Mutating an antibody Fv against a Clostridium DUF951 protein

The starting design was an antibody Fv, with both chains resting against a DUF951 domain-containing protein from Clostridium. Every structure and every verdict on binding here was computed, not measured.

Target sequence: MMKVFNLGDIVEMKKVHPCGSKDWEIIRLGADIKIKCLGCARIVMLPRVKFDSGVKKIIKENALNKEKGIAKE

Starting design: VH: EVQLQQSGAELVRPGALVKLSCKASGFTFTRSLMHWVKQRPEQGLELIGWIAPYDGRTIYDPKFQDKASITADTSSNTAYLQLSSLTSEDTAVYYCARLERGALQYWGQGTTLTVSS VL: DIKMTQSPSSMSASLGESVTITCKASRDVVAVLSWYQQKPWKSPKTLIYYADILADGVPSRFSGSGSGQDYSLTISSLESDDTATYYCLQHGGLDGTFGSGTKLELK

Predicted structure:
């Protein structure tokens, strides 16, 4: 079951970053996904397939994107 | 049980240098982000900066960039805060804290620093 | 550099009432915002993380809300033990900024 991801979502990744954090903010969506570690601010870019398989869960959906989806800015 | 044990109170003269310590236990120190926080009564809580012990990377709030130096010793599971060129503005309680899930979830007991002139 | 504007700076309230404390960020902090309770001579205690997720062991009468730049902490059914100073913190993994604090006193 494919999850829908939005910019600004906070996700838990299966793999722990060396800084000890598992939590990441999605900062770019596309063929490649940019995520920023919410522990240490390191930025990683992953192919979409690798990102999808590495996500454990969405911790918090970005409320701006939910409002944006309804309001369309 | 996560514990952050800080060093004892310091009374120092202006212009001196001091090194405060924060000994960690109950977690993997190299997989942590150790923060230092300053508290003056009138100014509340101020984040000084943090260190990632696994690679030694530090980040400082610009206000403390020329005042503070944060280090870590992974063999003793201890983070340090060094403060230089001390003035009365440095009189405060200093806390170490560990970031987890976007928040400072674990705090040391605090170290009181008094700079007396 | 993000500025956090916390209000009010102090307040008094009666047992059983509800109060709301606000923090406004100078830019979008993507709900990476936490709330702390601090009693005199004690270390801060985490109440809320990621804007609205209750920390372990915190009573449900504490709640958080907000997104973007505007965040709130609500304390319902106030108890005398709630006398403390409350702080918000934004921390997105690079630098972080505390709000200026809100002193809450129970009458």
């Amino acid at each position: 079951m494919m999850k829908v991801f939005n910019l600004g979502d906070i996700v838990e990744m299966k793999k722990v970053h060396p800084c000890g954090s598992k939590d990441w903010e999605i900062i770019r969506l596309g063929a490649d996904i940019k995520i920023k570690c919410l522990g240490c601010a390191r930025i990683v870019m992953l192919p979409r397939v690798k990102f999808d398989s590495g996500v454990k869960k969405i911790i918090k959906e970005n409320a701006l994107n939910k409002e944006k989806g309804i309001a369309k800015e | 049980e996560v514990q952050l044990q800080q060093s004892g109170a310091e009374l120092v003269r202006p212009g001196a240098l001091v090194k405060l310590s924060c000994k960690a236990s109950g977690f993997t120190f190299t997989r942590s982000l150790m923060h230092w926080v300053k508290q003056r009564p009138e100014q509340g809580l101020e984040l000084i900066g943090w260190i990632a012990p696994y690679d030694g990377r530090t980040i400082y709030d610009p206000k403390f960039q020329d005042k503070a130096s944060i280090t870590a010793d992974t063999s003793s599971n201890t983070a340090y805060l060094q403060l230089s060129s001390l003035t009365s503005e440095d009189t405060a309680v200093y806390y170490c804290a560990r970031l987890e899930r976007g928040a400072l979830q674990y705090w040391g007991q605090g170290t009181t620093l008094t700079v007396s002139s | 550099d993000i500025k956090m504007t916390q209000s009010p700076s102090s307040m008094s309230a009666s047992l059983g009432e509800s109060v709301t404390i606000t923090c406004k960020a100078s830019r979008d902090v993507v709900a990476v915002l936490s709330w702390y309770q601090q009693k005199p001579w004690k270390s801060p205690k985490t109440l809320i993380y990621y804007a609205d997720i209750l920390a372990d062991g915190v009573p449900s009468r504490f709640s958080g809300s907000g997104s973007g730049q505007d965040y709130s902490l609500t304390i319902s059914s106030l108890e005398s033990d709630d006398t403390a100073t409350y702080y918000c913190l934004q921390h997105g993994g690079l630098d972080g900024t505390f709000g200026s604090g809100t002193k809450l006193e129970l009458k």

H: and L: mark the binder's heavy and light chains, and residues without a prefix belong to the target. Numbering runs sequentially along each chain, not by an antibody scheme.

The heavy chain covered the target's loops around C19 and C40, while H:D55 formed a salt bridge with R42 and H:R101 bridged to E12 and D23. The light chain lay across the neighboring strands and the loop residue L38, with L:D52 pairing with K60.

1. We began in CDR-H3 with H:G102A, where the glycine had no lasting contact with the target. Predicted binding improved, and this became the best design so far. The alanine only grazed L38, while H:R101 settled against D23 and H:R31 eased away from G20. Alanine allows fewer backbone conformations than glycine, so it may have steadied the loop.

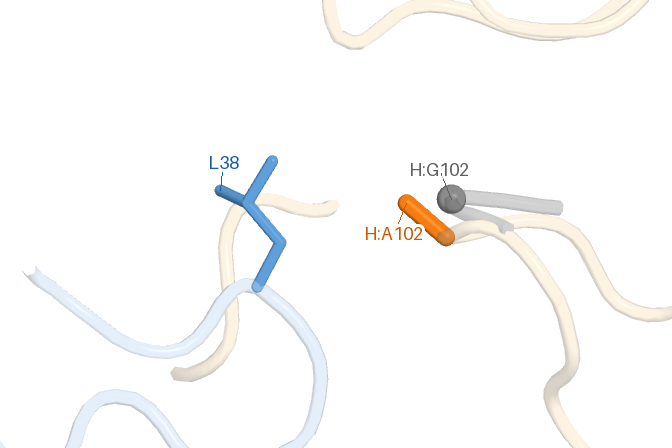
H:G102A near L38, with the old side chain in gray, the new one in orange and target residues in blue. Each close-up shows one of several predicted models, with close polar atoms joined by dashes; the discussion ignores those that don't recur across predictions.

2. In CDR-L3, L:G92R replaced a glycine whose backbone hydrogen-bonded to K36. Introducing it left the predicted affinity about the same, and it was set aside. The arginine formed a salt bridge with E25, but the hydrogen bond disappeared and the new positive charge sat near K36. Gain and cost may have cancelled.

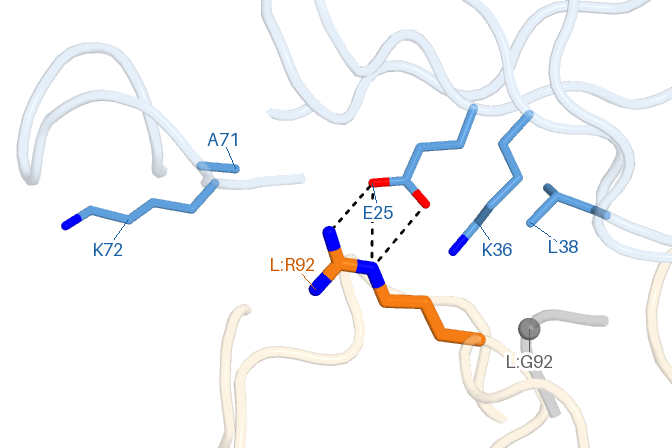
L:G92R with E25, K36 and L38.

3. Next came H:Y54F + L:I53F. The CDR-H2 tyrosine lay against P18 and C19, and the CDR-L2 isoleucine just reached I59. Against the best design so far, this variant tied on predicted affinity and was not kept. H:F54 preserved the tyrosine's contacts, and L:F53 leaned more fully on I59. The tyrosine's hydroxyl looked dispensable, although the paired mutations could have masked each other.

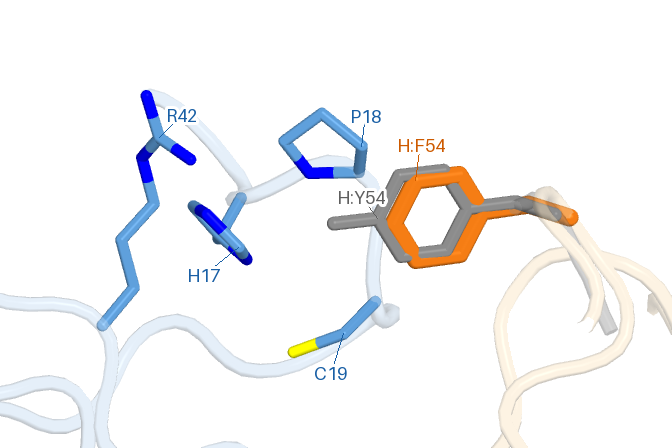
H:Y54F with H17, P18, C19 and R42.

4. H:R31I changed a CDR-H1 arginine that skimmed the loop from V16 to G20. Predicted binding suffered, and the arginine stayed. Isoleucine brushed only P18 through G20. Such faint contacts explain little, but a branched, greasy side chain may suit this edge less well than a flexible, polar one.

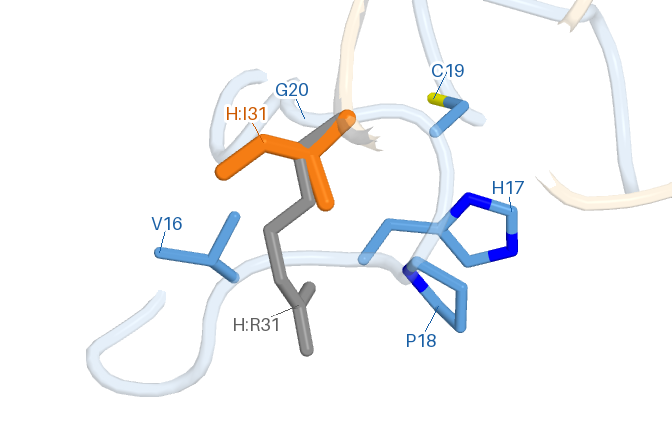
H:R31I beside the loop from V16 to G20.

5. H:L99E altered the CDR-H3 leucine that rested on G39. Introducing it sharply lowered the predicted affinity, and the variant was dropped. It could not be placed reliably on the target, so its contacts were unknown. A plausible reason is that glutamate would be stripped of water beside L38 and G39, with no positive partner to compensate.

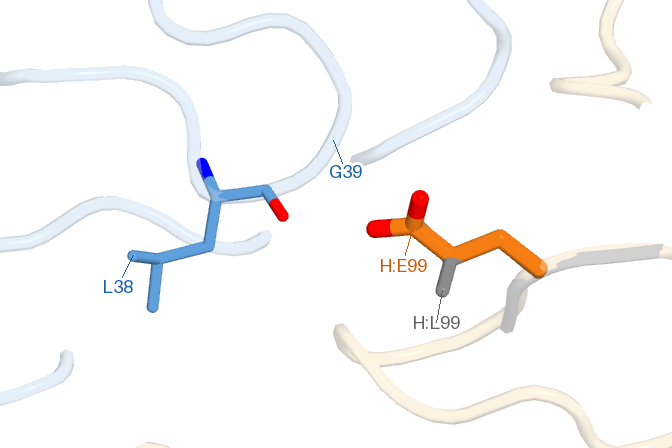
H:L99E near L38 and G39, with the variant laid onto the earlier design's pose.

6. In H:L33F + L:D28M, the CDR-H1 leucine had nestled against C19, G39 and C40, and the CDR-L1 aspartate had grazed L64. This variant lost to the best design so far on predicted affinity and was discarded. The phenylalanine reached S21 as well, and the methionine lay against L64. However, H:S32 lost its backbone hydrogen bond to C19, H:L99 slipped off G39, and L:Y50 loosened against D23. The ring may have wedged the surfaces apart, though neither mutation was tested alone.

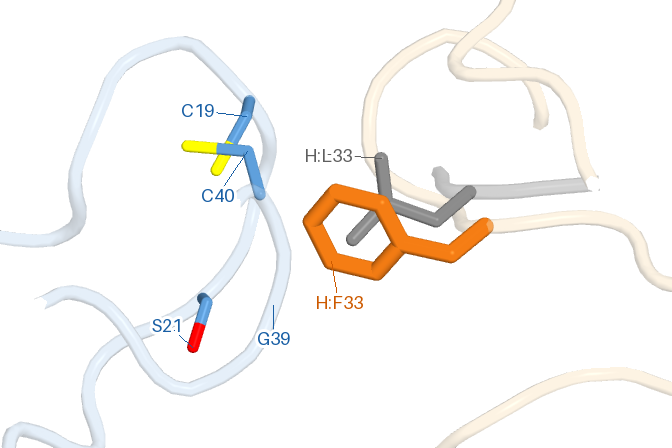
H:L33F with C19, S21, G39 and C40.

7. H:L33G + L:V30I changed that same leucine, along with a CDR-L1 valine that touched E25. Binding was predicted to suffer, and neither mutation was kept. The isoleucine still met E25, but the glycine made no lasting contact, and the bond between H:S32 and C19 again disappeared. An empty space at H:33 was a likely cause, though the isoleucine could have contributed.

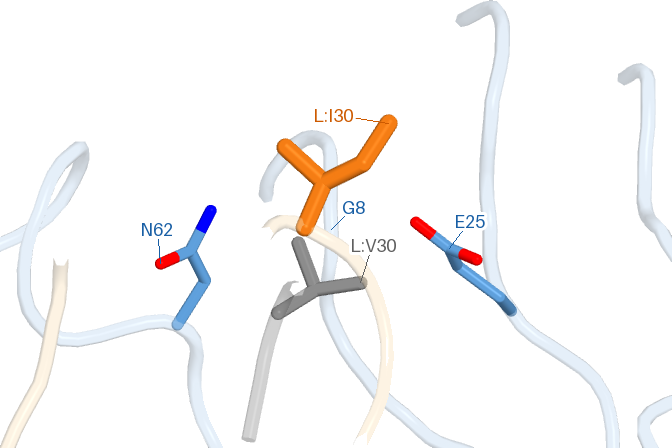
L:V30I with G8, E25 and N62.

8. H:L33V then changed the leucine against C19, G39 and C40 on its own. Introducing it raised the predicted affinity, giving a new best design so far. Valine retained C19 and G39 and gave up C40, while H:R57 closed onto R42 and L:V30 onto G8. A compact hydrophobic side chain probably filled this spot while letting the surrounding loops seat better.

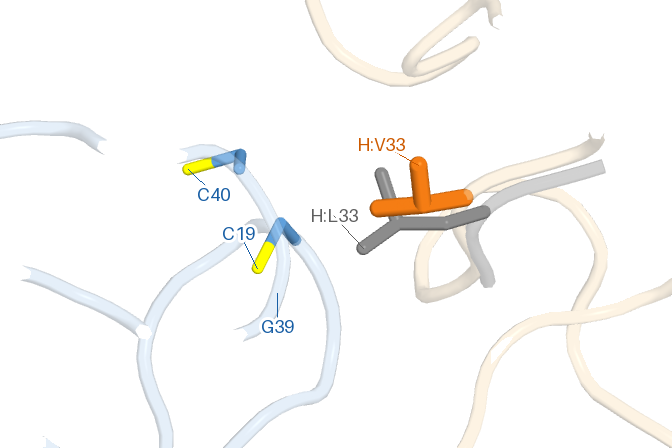
H:L33V with C19, G39 and C40.

9. L:Y50K replaced the CDR-L2 tyrosine that lay against I10, D23, L38 and I59 and hydrogen-bonded to D23. Against the best design so far, it lost heavily on predicted affinity and was dropped. No dependable bound structure emerged. Lysine might in principle pair with D23, but it presumably could not cover the hydrophobic patch as a broad ring did.

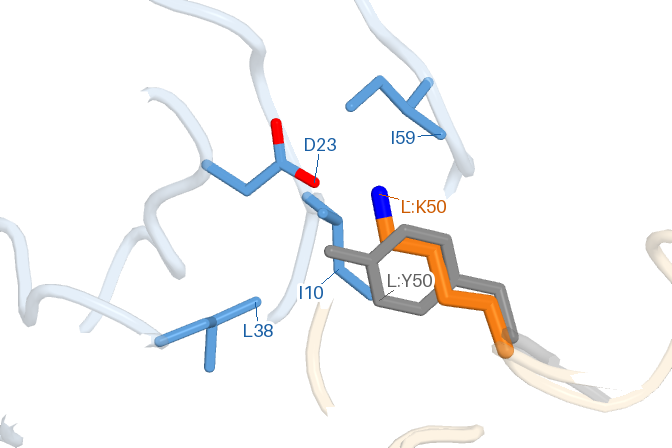
L:Y50K near I10, D23, L38 and I59, with the variant laid onto the earlier design's pose.

10. H:V33G removed the side chain touching C19 and G39. Predicted binding suffered badly, so valine stayed. Glycine held no contact, and H:S32 lost its hydrogen bond to C19. This time the mutation stood alone, supporting the idea that H:33 both fills space and helps position its neighbor's backbone.

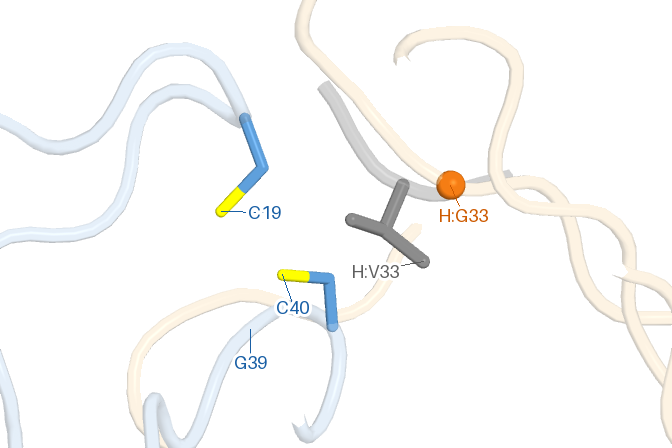
H:V33G with C19, G39 and C40.

11. H:R101S + L:G93R changed the arginine that bridged to E12 and D23, and a CDR-L3 glycine that by then only skimmed C37 through A41. Introducing the pair lowered the predicted affinity, and it was discarded. Serine scarcely reached D23, the salt bridges were gone, and the new arginine sat near the positive K36. Lost attraction, added repulsion or both could have been responsible.

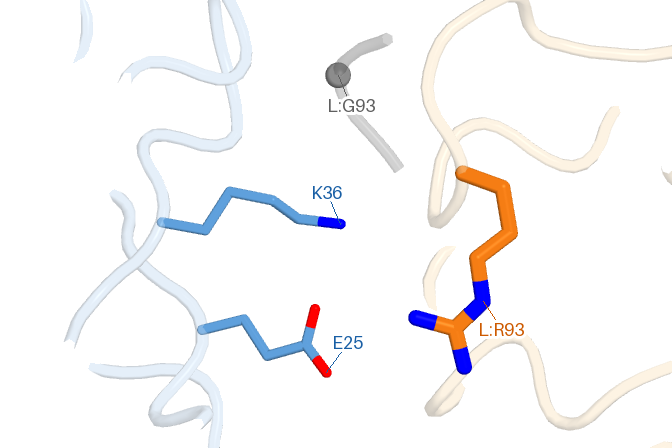
L:G93R near E25 and K36, with the old binder laid onto the new pose.

12. H:L99A returned to the leucine resting on G39. This variant tied with the best design so far on predicted affinity and was not adopted. Alanine made no lasting contact, while L:V30 picked up I10. The leucine's bulk thus seemed to matter little, suggesting that glutamate's trouble here had been its charge.

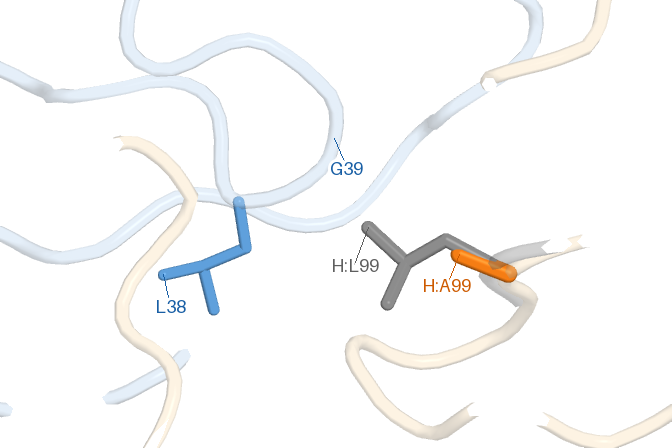
H:L99A with L38 and G39.

13. H:R31Q changed the CDR-H1 arginine, which now lay against G20. Predicted binding was essentially unaffected, and the arginine was retained. Glutamine kept the G20 contact, although H:R57 eased off R42. Taken with the isoleucine result, this suggested a preference for a flexible, polar side chain, with no need for a charge.

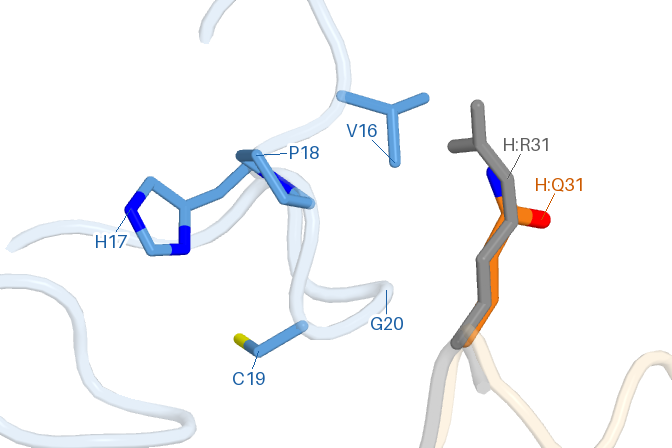
H:R31Q beside the loop from V16 to G20.

14. L:D52Y replaced the CDR-L2 aspartate that formed a salt bridge with K60. Introducing it lowered the predicted affinity, so aspartate stayed. The tyrosine lay against K60, but a neutral ring apparently could not make up for the lost charge pair.

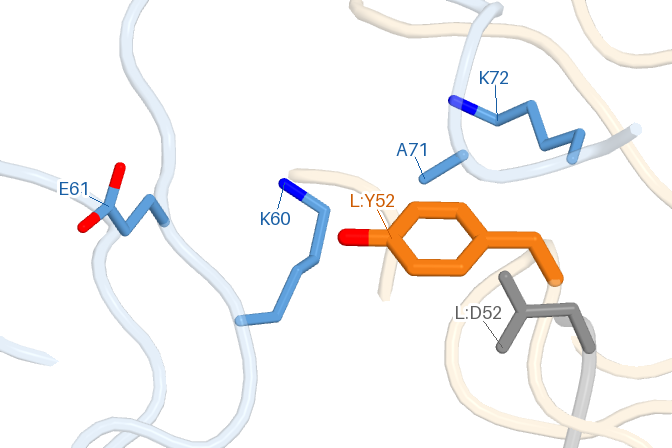
L:D52Y with K60 and E61.

15. L:D28E lengthened the CDR-L1 aspartate, which now rested against L64. Against the best design so far, the variant tied on predicted affinity and was set aside. Glutamate kept the same charge and the same contact, so the target probably saw little difference.

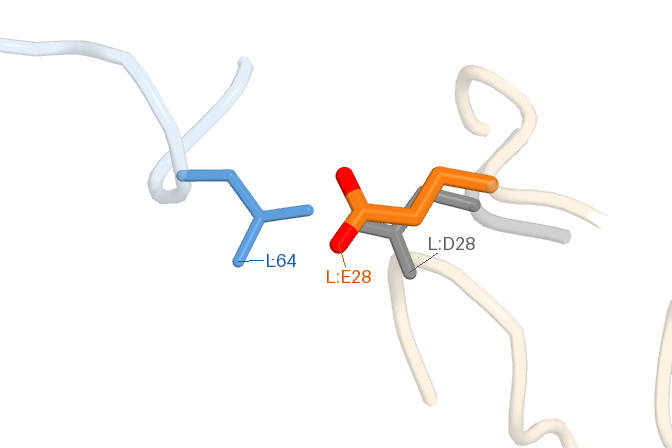
L:D28E with L64.

16. L:V32I + L:G92R changed a CDR-L1 valine against L38 and the glycine hydrogen-bonded to K36. Predicted binding improved, and both mutations entered the best design so far. Isoleucine stayed on L38, and the arginine bridged to E25, this time preserving the backbone bond to K36. Elsewhere, L:L94 loosened from A41 and H:R57 from R42. L:G92R alone had tied in an earlier background, so the gain could have come from fuller coverage of L38, a better-placed arginine, or both.

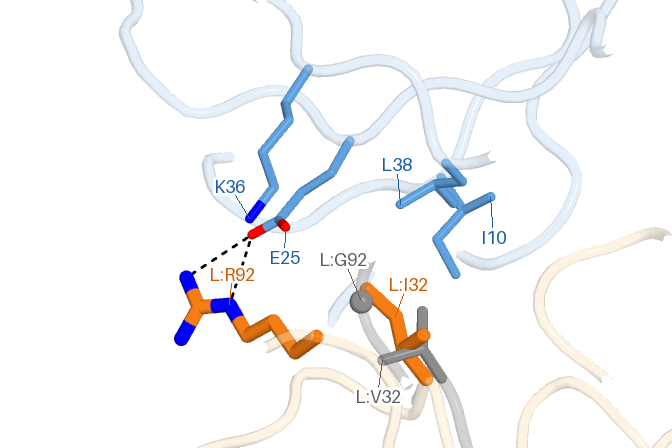
L:V32I + L:G92R with I10, E25, K36 and L38.

17. H:V33A + L:I32V shortened the valine against C19 and G39 and the isoleucine against L38. Introducing the pair lowered the predicted affinity, and it was not kept. Alanine only brushed G39, while L:V32 still met L38. An underfilled H:33 would fit the glycine results, but the smaller side chain at L:32 may have shared the blame.

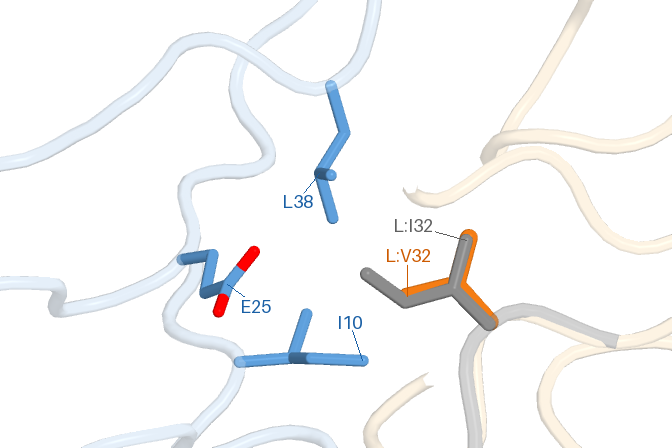
L:I32V with I10, E25 and L38.

The best design overall was variant 16, carrying H:L33V + H:G102A + L:V32I + L:G92R. It was predicted to bind far better than the starting design, and its interface was modelled with confidence.

Final design: VH: EVQLQQSGAELVRPGALVKLSCKASGFTFTRSVMHWVKQRPEQGLELIGWIAPYDGRTIYDPKFQDKASITADTSSNTAYLQLSSLTSEDTAVYYCARLERAALQYWGQGTTLTVSS VL: DIKMTQSPSSMSASLGESVTITCKASRDVVAILSWYQQKPWKSPKTLIYYADILADGVPSRFSGSGSGQDYSLTISSLESDDTATYYCLQHRGLDGTFGSGTKLELK

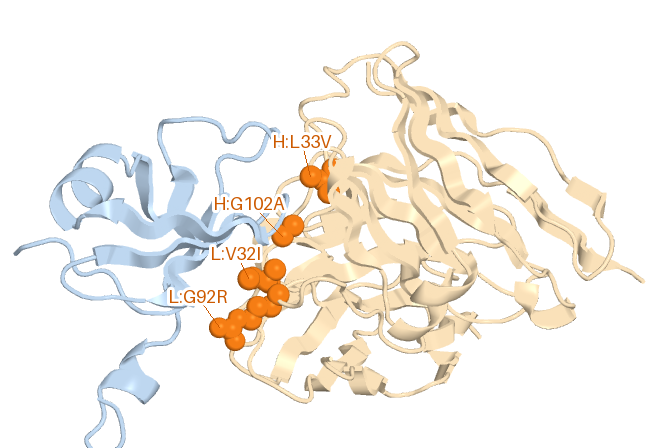
The whole final complex, with the target in pale blue, the binder in pale orange and the side chains that differ from the start as orange spheres.

So what did this target want? The predictions favored a compact hydrophobic side chain at H:33, against C19 and G39, with the backbone bond from H:S32 to C19 intact. Valine did best, and variants with glycine, alanine or phenylalanine fell behind. They favored tyrosine at L:50, covering I10, L38 and I59 while bonding to D23, and alanine over glycine at H:102.

Around that core, they favored matched charges: aspartate at L:52 for K60 and, on evidence from paired mutations, arginine at H:101 for E12 and D23, and arginine at L:92 for E25 together with isoleucine at L:32 on L38. H:W50, H:D55 and H:R57 held C40 and R42 but were never varied. There was some freedom at H:31, which accepted glutamine, and at H:99, which accepted alanine.

The changes to avoid, by these predictions, were an acid at H:99, lysine at L:50, an emptied H:33, isoleucine at H:31, the loss of the salt bridge to K60, and possibly a positive charge at L:93 facing K36.